The surface covered on ribosomal protein uL23 was a largely hydrophobic patch where helices and strands meet, bordered by loops near both ends of the chain. A 91-residue minibinder lay across it, mainly using helices 1 and 4. All structures and binding outcomes here were computed, and none has been checked by experiment.

Target sequence: MAKTLIHRPVISEKSISQGTVNKYTFVVDKSASKPLIADAIAKLFKVTVEDVRIINQRGKLKRFRRVLAKRSDRKKAVVTLKSGDRIALFEENK

Starting binder: SAKRLARFLKRADKALERLMKEDGGAKDPELRSAIEQARKELKSAVEYGKGGDKKTKKKIISALRELSKLAKKYGNTDIITLVNIILGVLQ

Computed backbone of the complex, before any changes:
């Protein structure tokens, strides 16, 4: 089965501010590329994606008892939509 | 806030409705039934203003997880992505 490309949105004060300027942040699969993410968002929400910025967050090493455990790296994508486009699901006004 | 949550749940329901209608829909009866079950829970939460209620939230999450399972089985990536996004907001 193909891996899930987009895992979940990032909801924070920073991501809320980015939403007011047509930027939306998602946690994405490690295999996700800019074109794949852009296509998925554009298709699903019927919007024009202007840019996708990738953020790779390194997983932290954690000690769990006497075992070092590496937490998973997280890949994030900041999706910028064309001016005037919005993802209705996240809008305050309808 | 309760108002914001209700609006989100209403929009989530409308997004599921659109996917059923526009992209060839859910041709598989199992997938269509799972979509309708998720929509039922979303509509109920909006109608009663109970989207923040722990019991109501659990029902929505359960229905969305079943929908995700079936969407993966049938390879419907748009539904998988939408459900992931909705679950990410609710959890």
């Amino acid at each position: 089965m193909a891996k899930t490309l987009i895992h979940r949105p990032v909801i924070s004060e920073k991501s809320i501010s980015q939403g007011t300027v047509n930027k939306y942040t998602f946690v994405v699969d490690k295999s996700a590329s800019k074109p794949l993410i852009a296509d998925a968002i554009a298709k699903l929400f019927k919007v024009t994606v202007e840019d996708v910025r990738i953020i790779n967050q390194r997983g932290k090493l954690k000690r769990f008892r006497r075992v070092l455990a590496k937490r998973s790296d997280r890949k994030k994508a900041v999706v910028t939509l064309k001016s005037g486009d919005r993802i209705a699901l996240f809008e305050e006004n309808k | 806030s309760a108002k914001r949550l209700a609006r989100f749940l209403k929009r989530a329901d409308k997004a599921l409705e659109r996917l059923m209608k526009e992209d060839g829909g859910a041709k598989d009866p199992e997938l269509r039934s799972a979509i309708e079950q998720a929509r039922k829970e979303l509509k109920s939460a909006v109608e009663y203003g109970k989207g923040g209620d722990k019991k109501t939230k659990k029902k929505i999450i359960s229905a969305l997880r079943e929908l995700s399972k079936l969407a993966k089985k049938y390879g419907n990536t748009d539904i998988i992505t939408l459900v992931n996004i909705i679950l990410g907001v609710l959890q």

In the starting design, I85 on binder helix 4 sat against target P9, F26, F45 and F90, while its neighbour N84 hydrogen-bonded to the backbone of target I6. Binder L19, T81 and L82 gathered around target L44. On helix 1, F8 rested on target L89, and R11 hydrogen-bonded to the target backbone at A88 and E91.

With I85Y, predicted binding suffered badly. The isoleucine had fitted among three target phenylalanines and a proline, but the tyrosine version could not be placed reliably. A large ring with a polar tip was probably too much for that site.

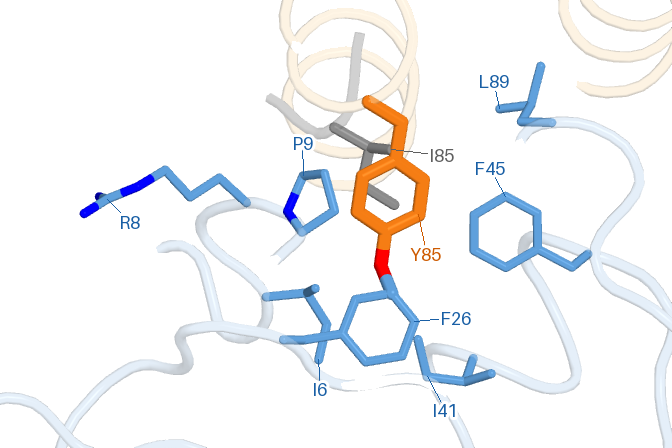
I85Y near target P9, F26 and F45, with the old side chain in gray, the new one in orange and target residues in blue. Throughout, dashed lines are the polar contacts of just the one model drawn; the text counts only contacts that most of the models share.

Predicted affinity for F8M was compromised. Methionine only grazed target L89 and E91, and binder R4 lost its salt bridge to target E92. A flexible chain seemed a poor substitute for the broad face of a ring.

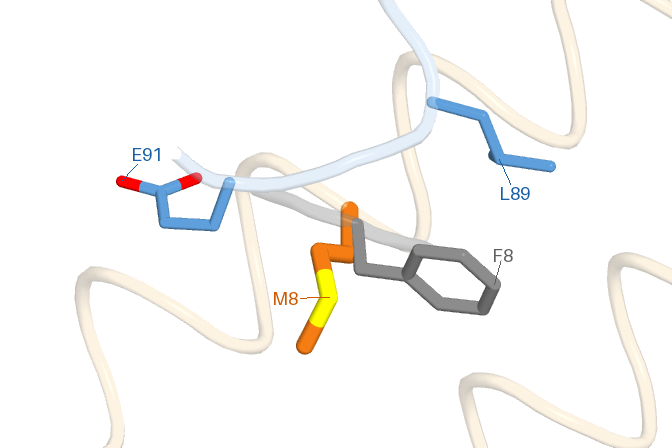
F8M beside target L89 and E91.

E22D/N84Y/I85Y was computed to bind far more weakly. No dependable arrangement emerged once tyrosines replaced both the asparagine at target I6 and the central isoleucine, and a loop side chain near target K46 was shortened. I85Y had done similar damage alone, so this said little about the other two changes.

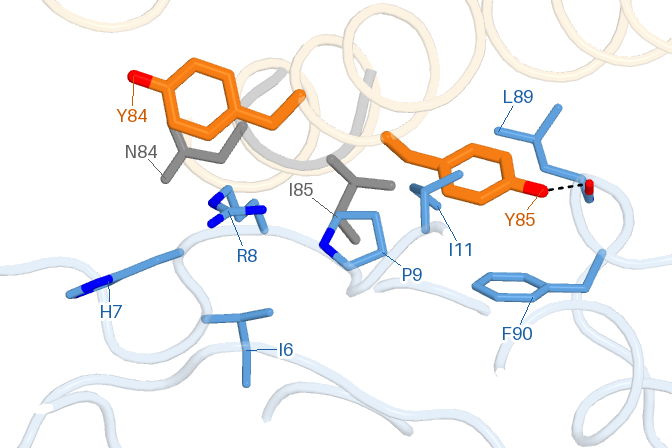
N84Y and I85Y with target I6, H7, P9 and F90.

R18K/N84V/V89H rendered the binder much less potent in the prediction. Binder R18 and N84 had bonded to the target backbone at L44 and I6, and V89 had brushed target P9, I11 and F90. The new complex was too uncertain to show which change mattered.

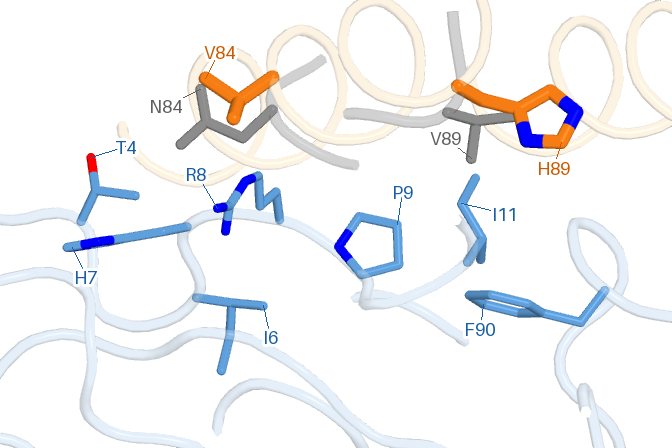
N84V and V89H near target I6, P9, I11 and F90.

Candidate F8Y/E22P/G75W was predicted to lower affinity sharply. Tyrosine kept the contact with target L89, and the loop tryptophan reached target M1 and A2, while the proline made no lasting contact. However, binder R18 and N84 lost their hydrogen bonds to the target backbone, and L19 left target L44. Extra contact at the rim apparently could not make up for that.

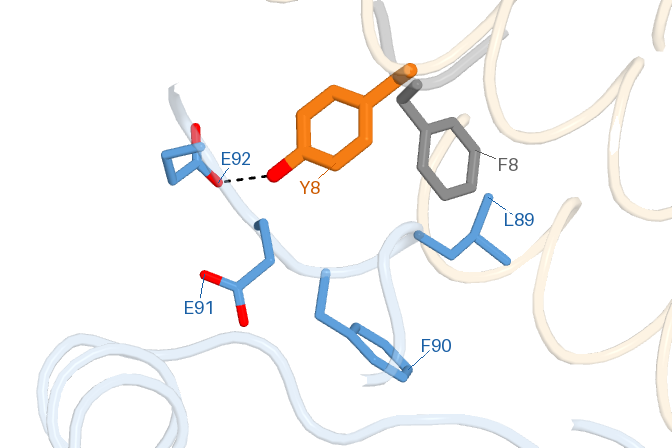
F8Y alongside target L89, F90, E91 and E92.

Modelled binding also suffered heavily with F8L/R18M/I85V. Leucine still met target L89, but methionine gave up the arginine's contacts with target L44 and K46. The smaller valine retained target F45 and F90 without reaching P9 or F26, suggesting an underfilled site as one possible cause.

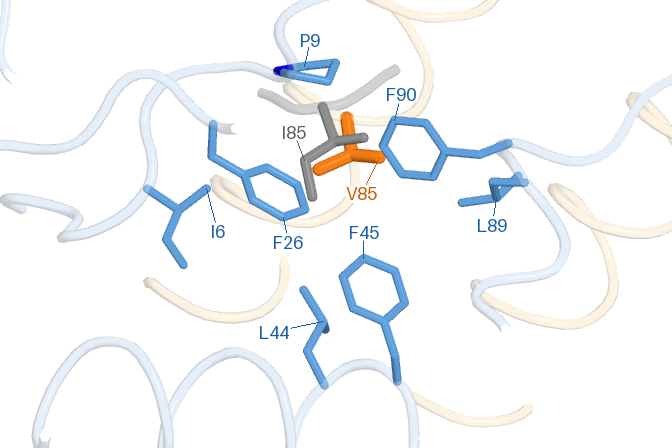
I85V among target P9, F26, F45 and F90.

Predicted affinity for I85L improved. Leucine kept all the isoleucine's partners and added target R8, while binder R11 gained a hydrogen bond to the backbone of target L89. Leucine has the same volume but branches farther from the backbone, so a better match of shape was the likely reason. This candidate replaced the starting design as the running best.

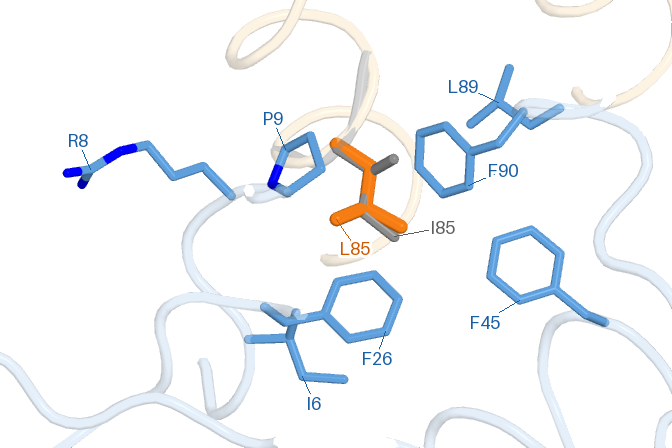
I85L with target R8, P9, F26, F45 and F90.

On that background, R11Y gave far weaker computed binding. Arginine had hydrogen-bonded to the target backbone at A88, L89 and E91, whereas tyrosine simply leaned on target F45 and A88. This stretch of backbone appeared to need well-placed polar partners more than extra packing.

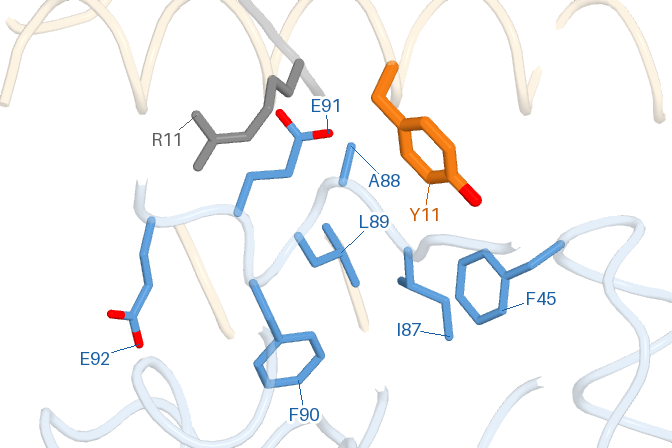
R11Y near target F45, A88, L89 and E91.

R7I/G75E/L85A was predicted to make the binder far less potent, and its position on the target became uncertain. Binder R7 and G75 had made little or no contact in the running best. Cutting the central leucine down to a methyl group was therefore the main suspect, although it was not tested alone.

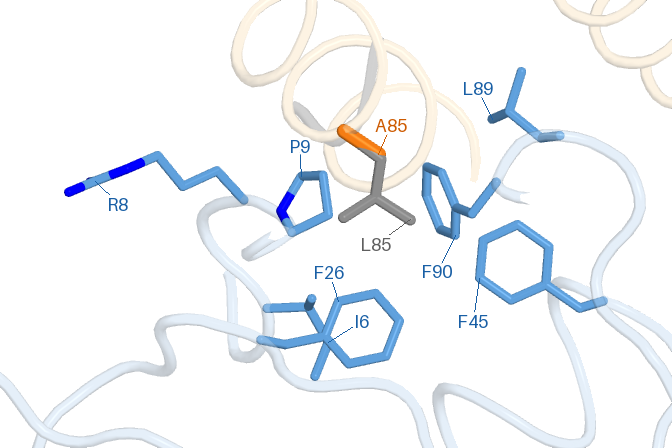
L85A facing target P9, F26, F45 and F90.

Candidate L5M came out as roughly preserving predicted affinity. Neither side chain at this helix 1 position engaged the target consistently, and the change was not kept.

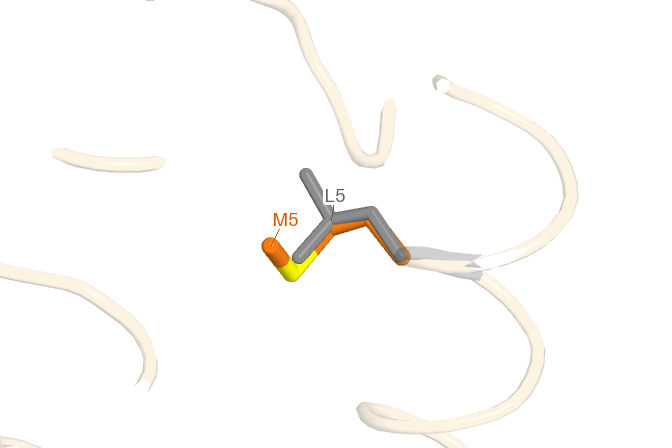
L5M, with no target residue close enough to draw.

With A26V, expected binding was essentially unaffected. This loop position stayed out of the interface. A salt bridge appeared between binder D23 and target K46 without evident benefit, and the running best stood.

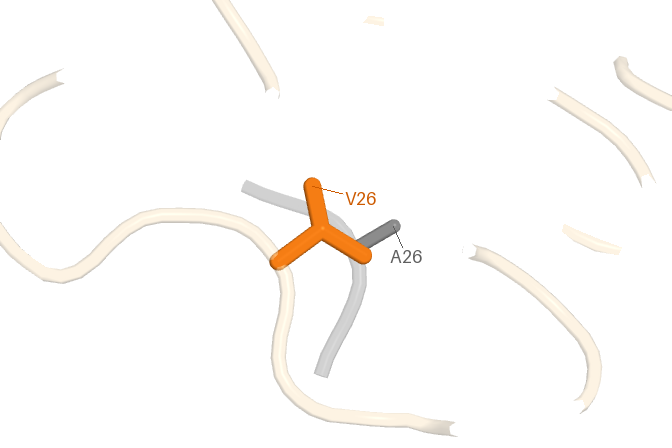
A26V, with no target residue near enough to show.

Predicted affinity for R11W was severely compromised. Tryptophan lay against target F45 and made none of the arginine's backbone hydrogen bonds. The binder shifted, and its L19 and D78 lost their packing against target L44. As with tyrosine, a bulky ring seemed unable to take over a polar job.

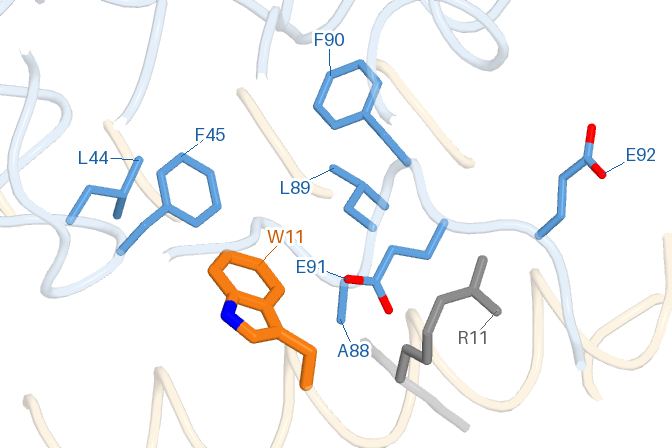
R11W near target F45, A88, L89 and E91.

R11N/A12I/N84I gave much weaker computed binding. The isoleucines found contacts, I12 with target L89 and I84 with target H7 and R8, while N11 merely touched target A88. Binder positions 11, 18 and 84 all lost their hydrogen bonds to the target backbone, which plausibly outweighed the new packing.

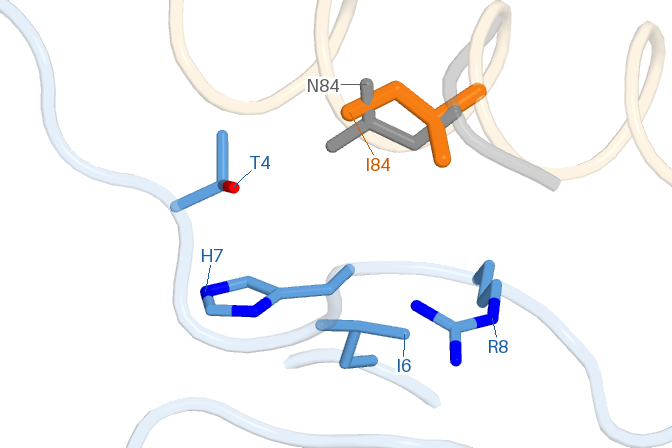
N84I beside target T4, I6, H7 and R8.

R11N/L42I/K72M rendered the modelled binder more potent. This time N11 hydrogen-bonded to the target backbone at A88, L89 and E91, as arginine had, and nestled against the first two. On helix 3, M72 met target M1 where lysine had only skimmed target A2, and position 42 on helix 2 stayed clear of the interface. Binder F8 also gained target F90. No single change could be credited, and the asparagine's bonding evidently depended on its company. All three joined I85L in the running best.

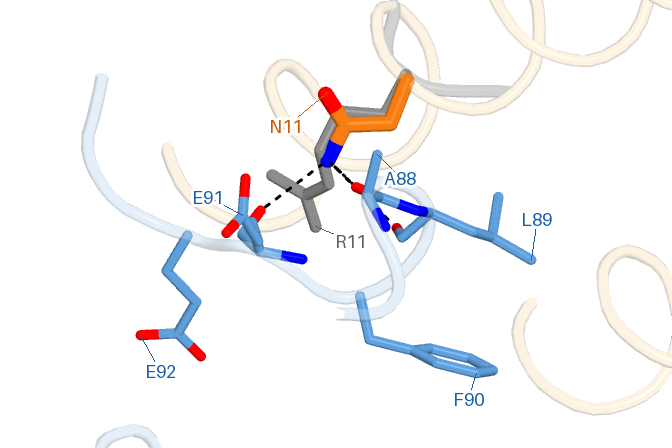
R11N with target A88, L89, F90 and E91.

Candidate A12Q/D78F/N84G was predicted to lower affinity greatly, and yielded no trustworthy complex. Binder A12 had lightly touched target L89, D78 had formed a salt bridge with target K43, and N84 had bonded to target T4 and I6. Losing those polar side chains could have contributed, as could placing a flexible glycine in helix 4.

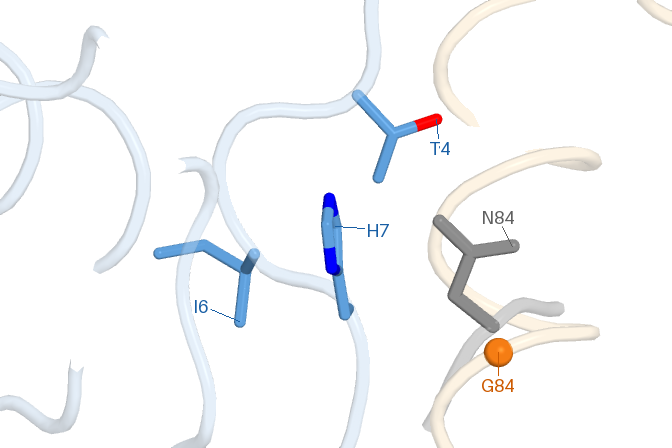
N84G near target T4, I6 and H7.

With N11Q, predicted binding suffered severely. Glutamine bonded to the target backbone at R86 and A88, giving up the bonds to L89 and E91. The binder shifted, and its F8 lost target F90. Since the amide was the same and only one methylene had been added, reach and geometry were the likely problem.

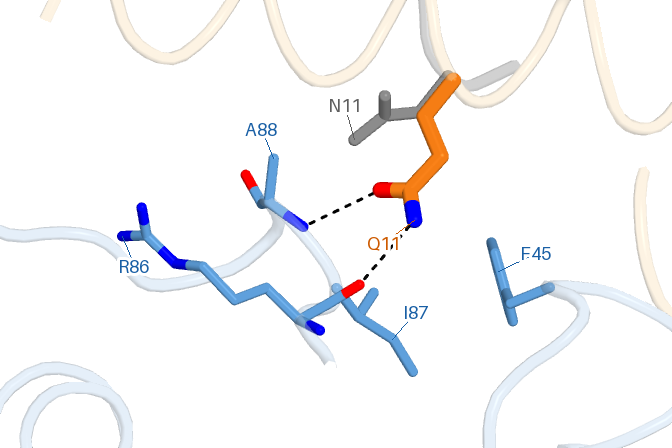
N11Q near target F45, R86 and A88, with the old binder laid onto the new pose.

Modelled affinity for F8L was badly compromised. Phenylalanine had spanned target L89 and F90, but leucine scarcely reached the former. Binder N11 lost its bond to target L89, and binder R4 and R7 lost packing against target E92. The ring may have helped seat this whole part of helix 1.

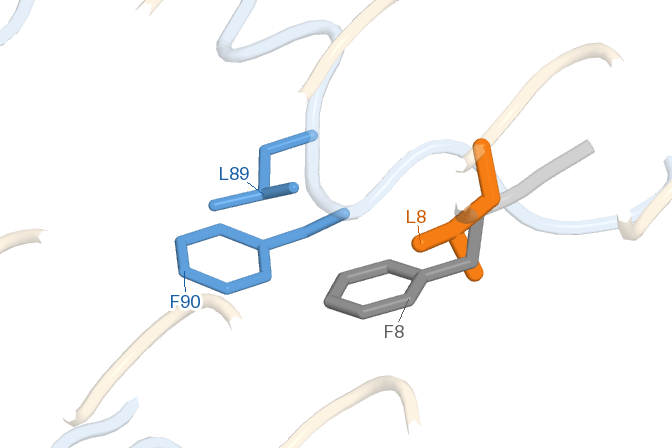
F8L next to target L89 and F90.

The best design overall carried R11N/L42I/K72M/I85L. Its interface was modelled with confidence, and it was predicted to bind better than the start.

Final binder: SAKRLARFLKNADKALERLMKEDGGAKDPELRSAIEQARKEIKSAVEYGKGGDKKTKKKIISALRELSKLAMKYGNTDIITLVNLILGVLQ

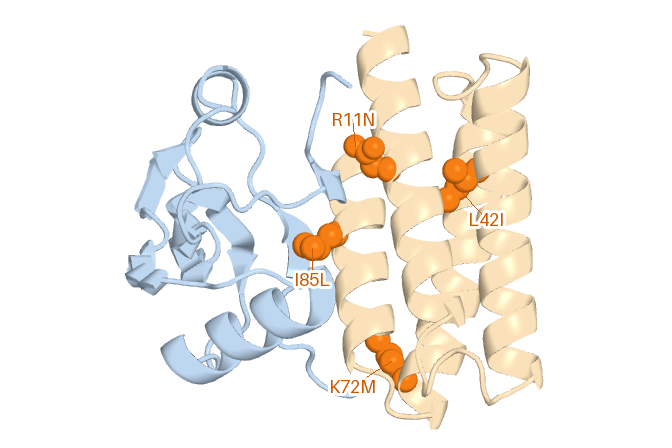
The final complex, with the target in pale blue, the binder in pale orange and the side chains changed from the start as orange spheres.

For this target, the predictions favored a medium-sized aliphatic side chain at binder position 85, facing target P9, F26, F45 and F90. Leucine did best and tyrosine did very poorly; valine and alanine appeared only in losing combinations. At binder position 8, they favored phenylalanine over methionine or leucine for covering target L89 and F90. Position 11 called for a polar side chain able to reach the target backbone at A88, L89 and E91, which arginine managed, as did asparagine in a suitable background.

Around those positions, the better candidates kept binder N84 bonded to target I6, D78 near target K43 and L44, and R18, L19, T81 and L82 on target L44, although none of these was varied alone. The predictions argued against aromatics or glutamine at position 11, and against trading hydrogen bonds to the target backbone for extra hydrophobic contact at the edges.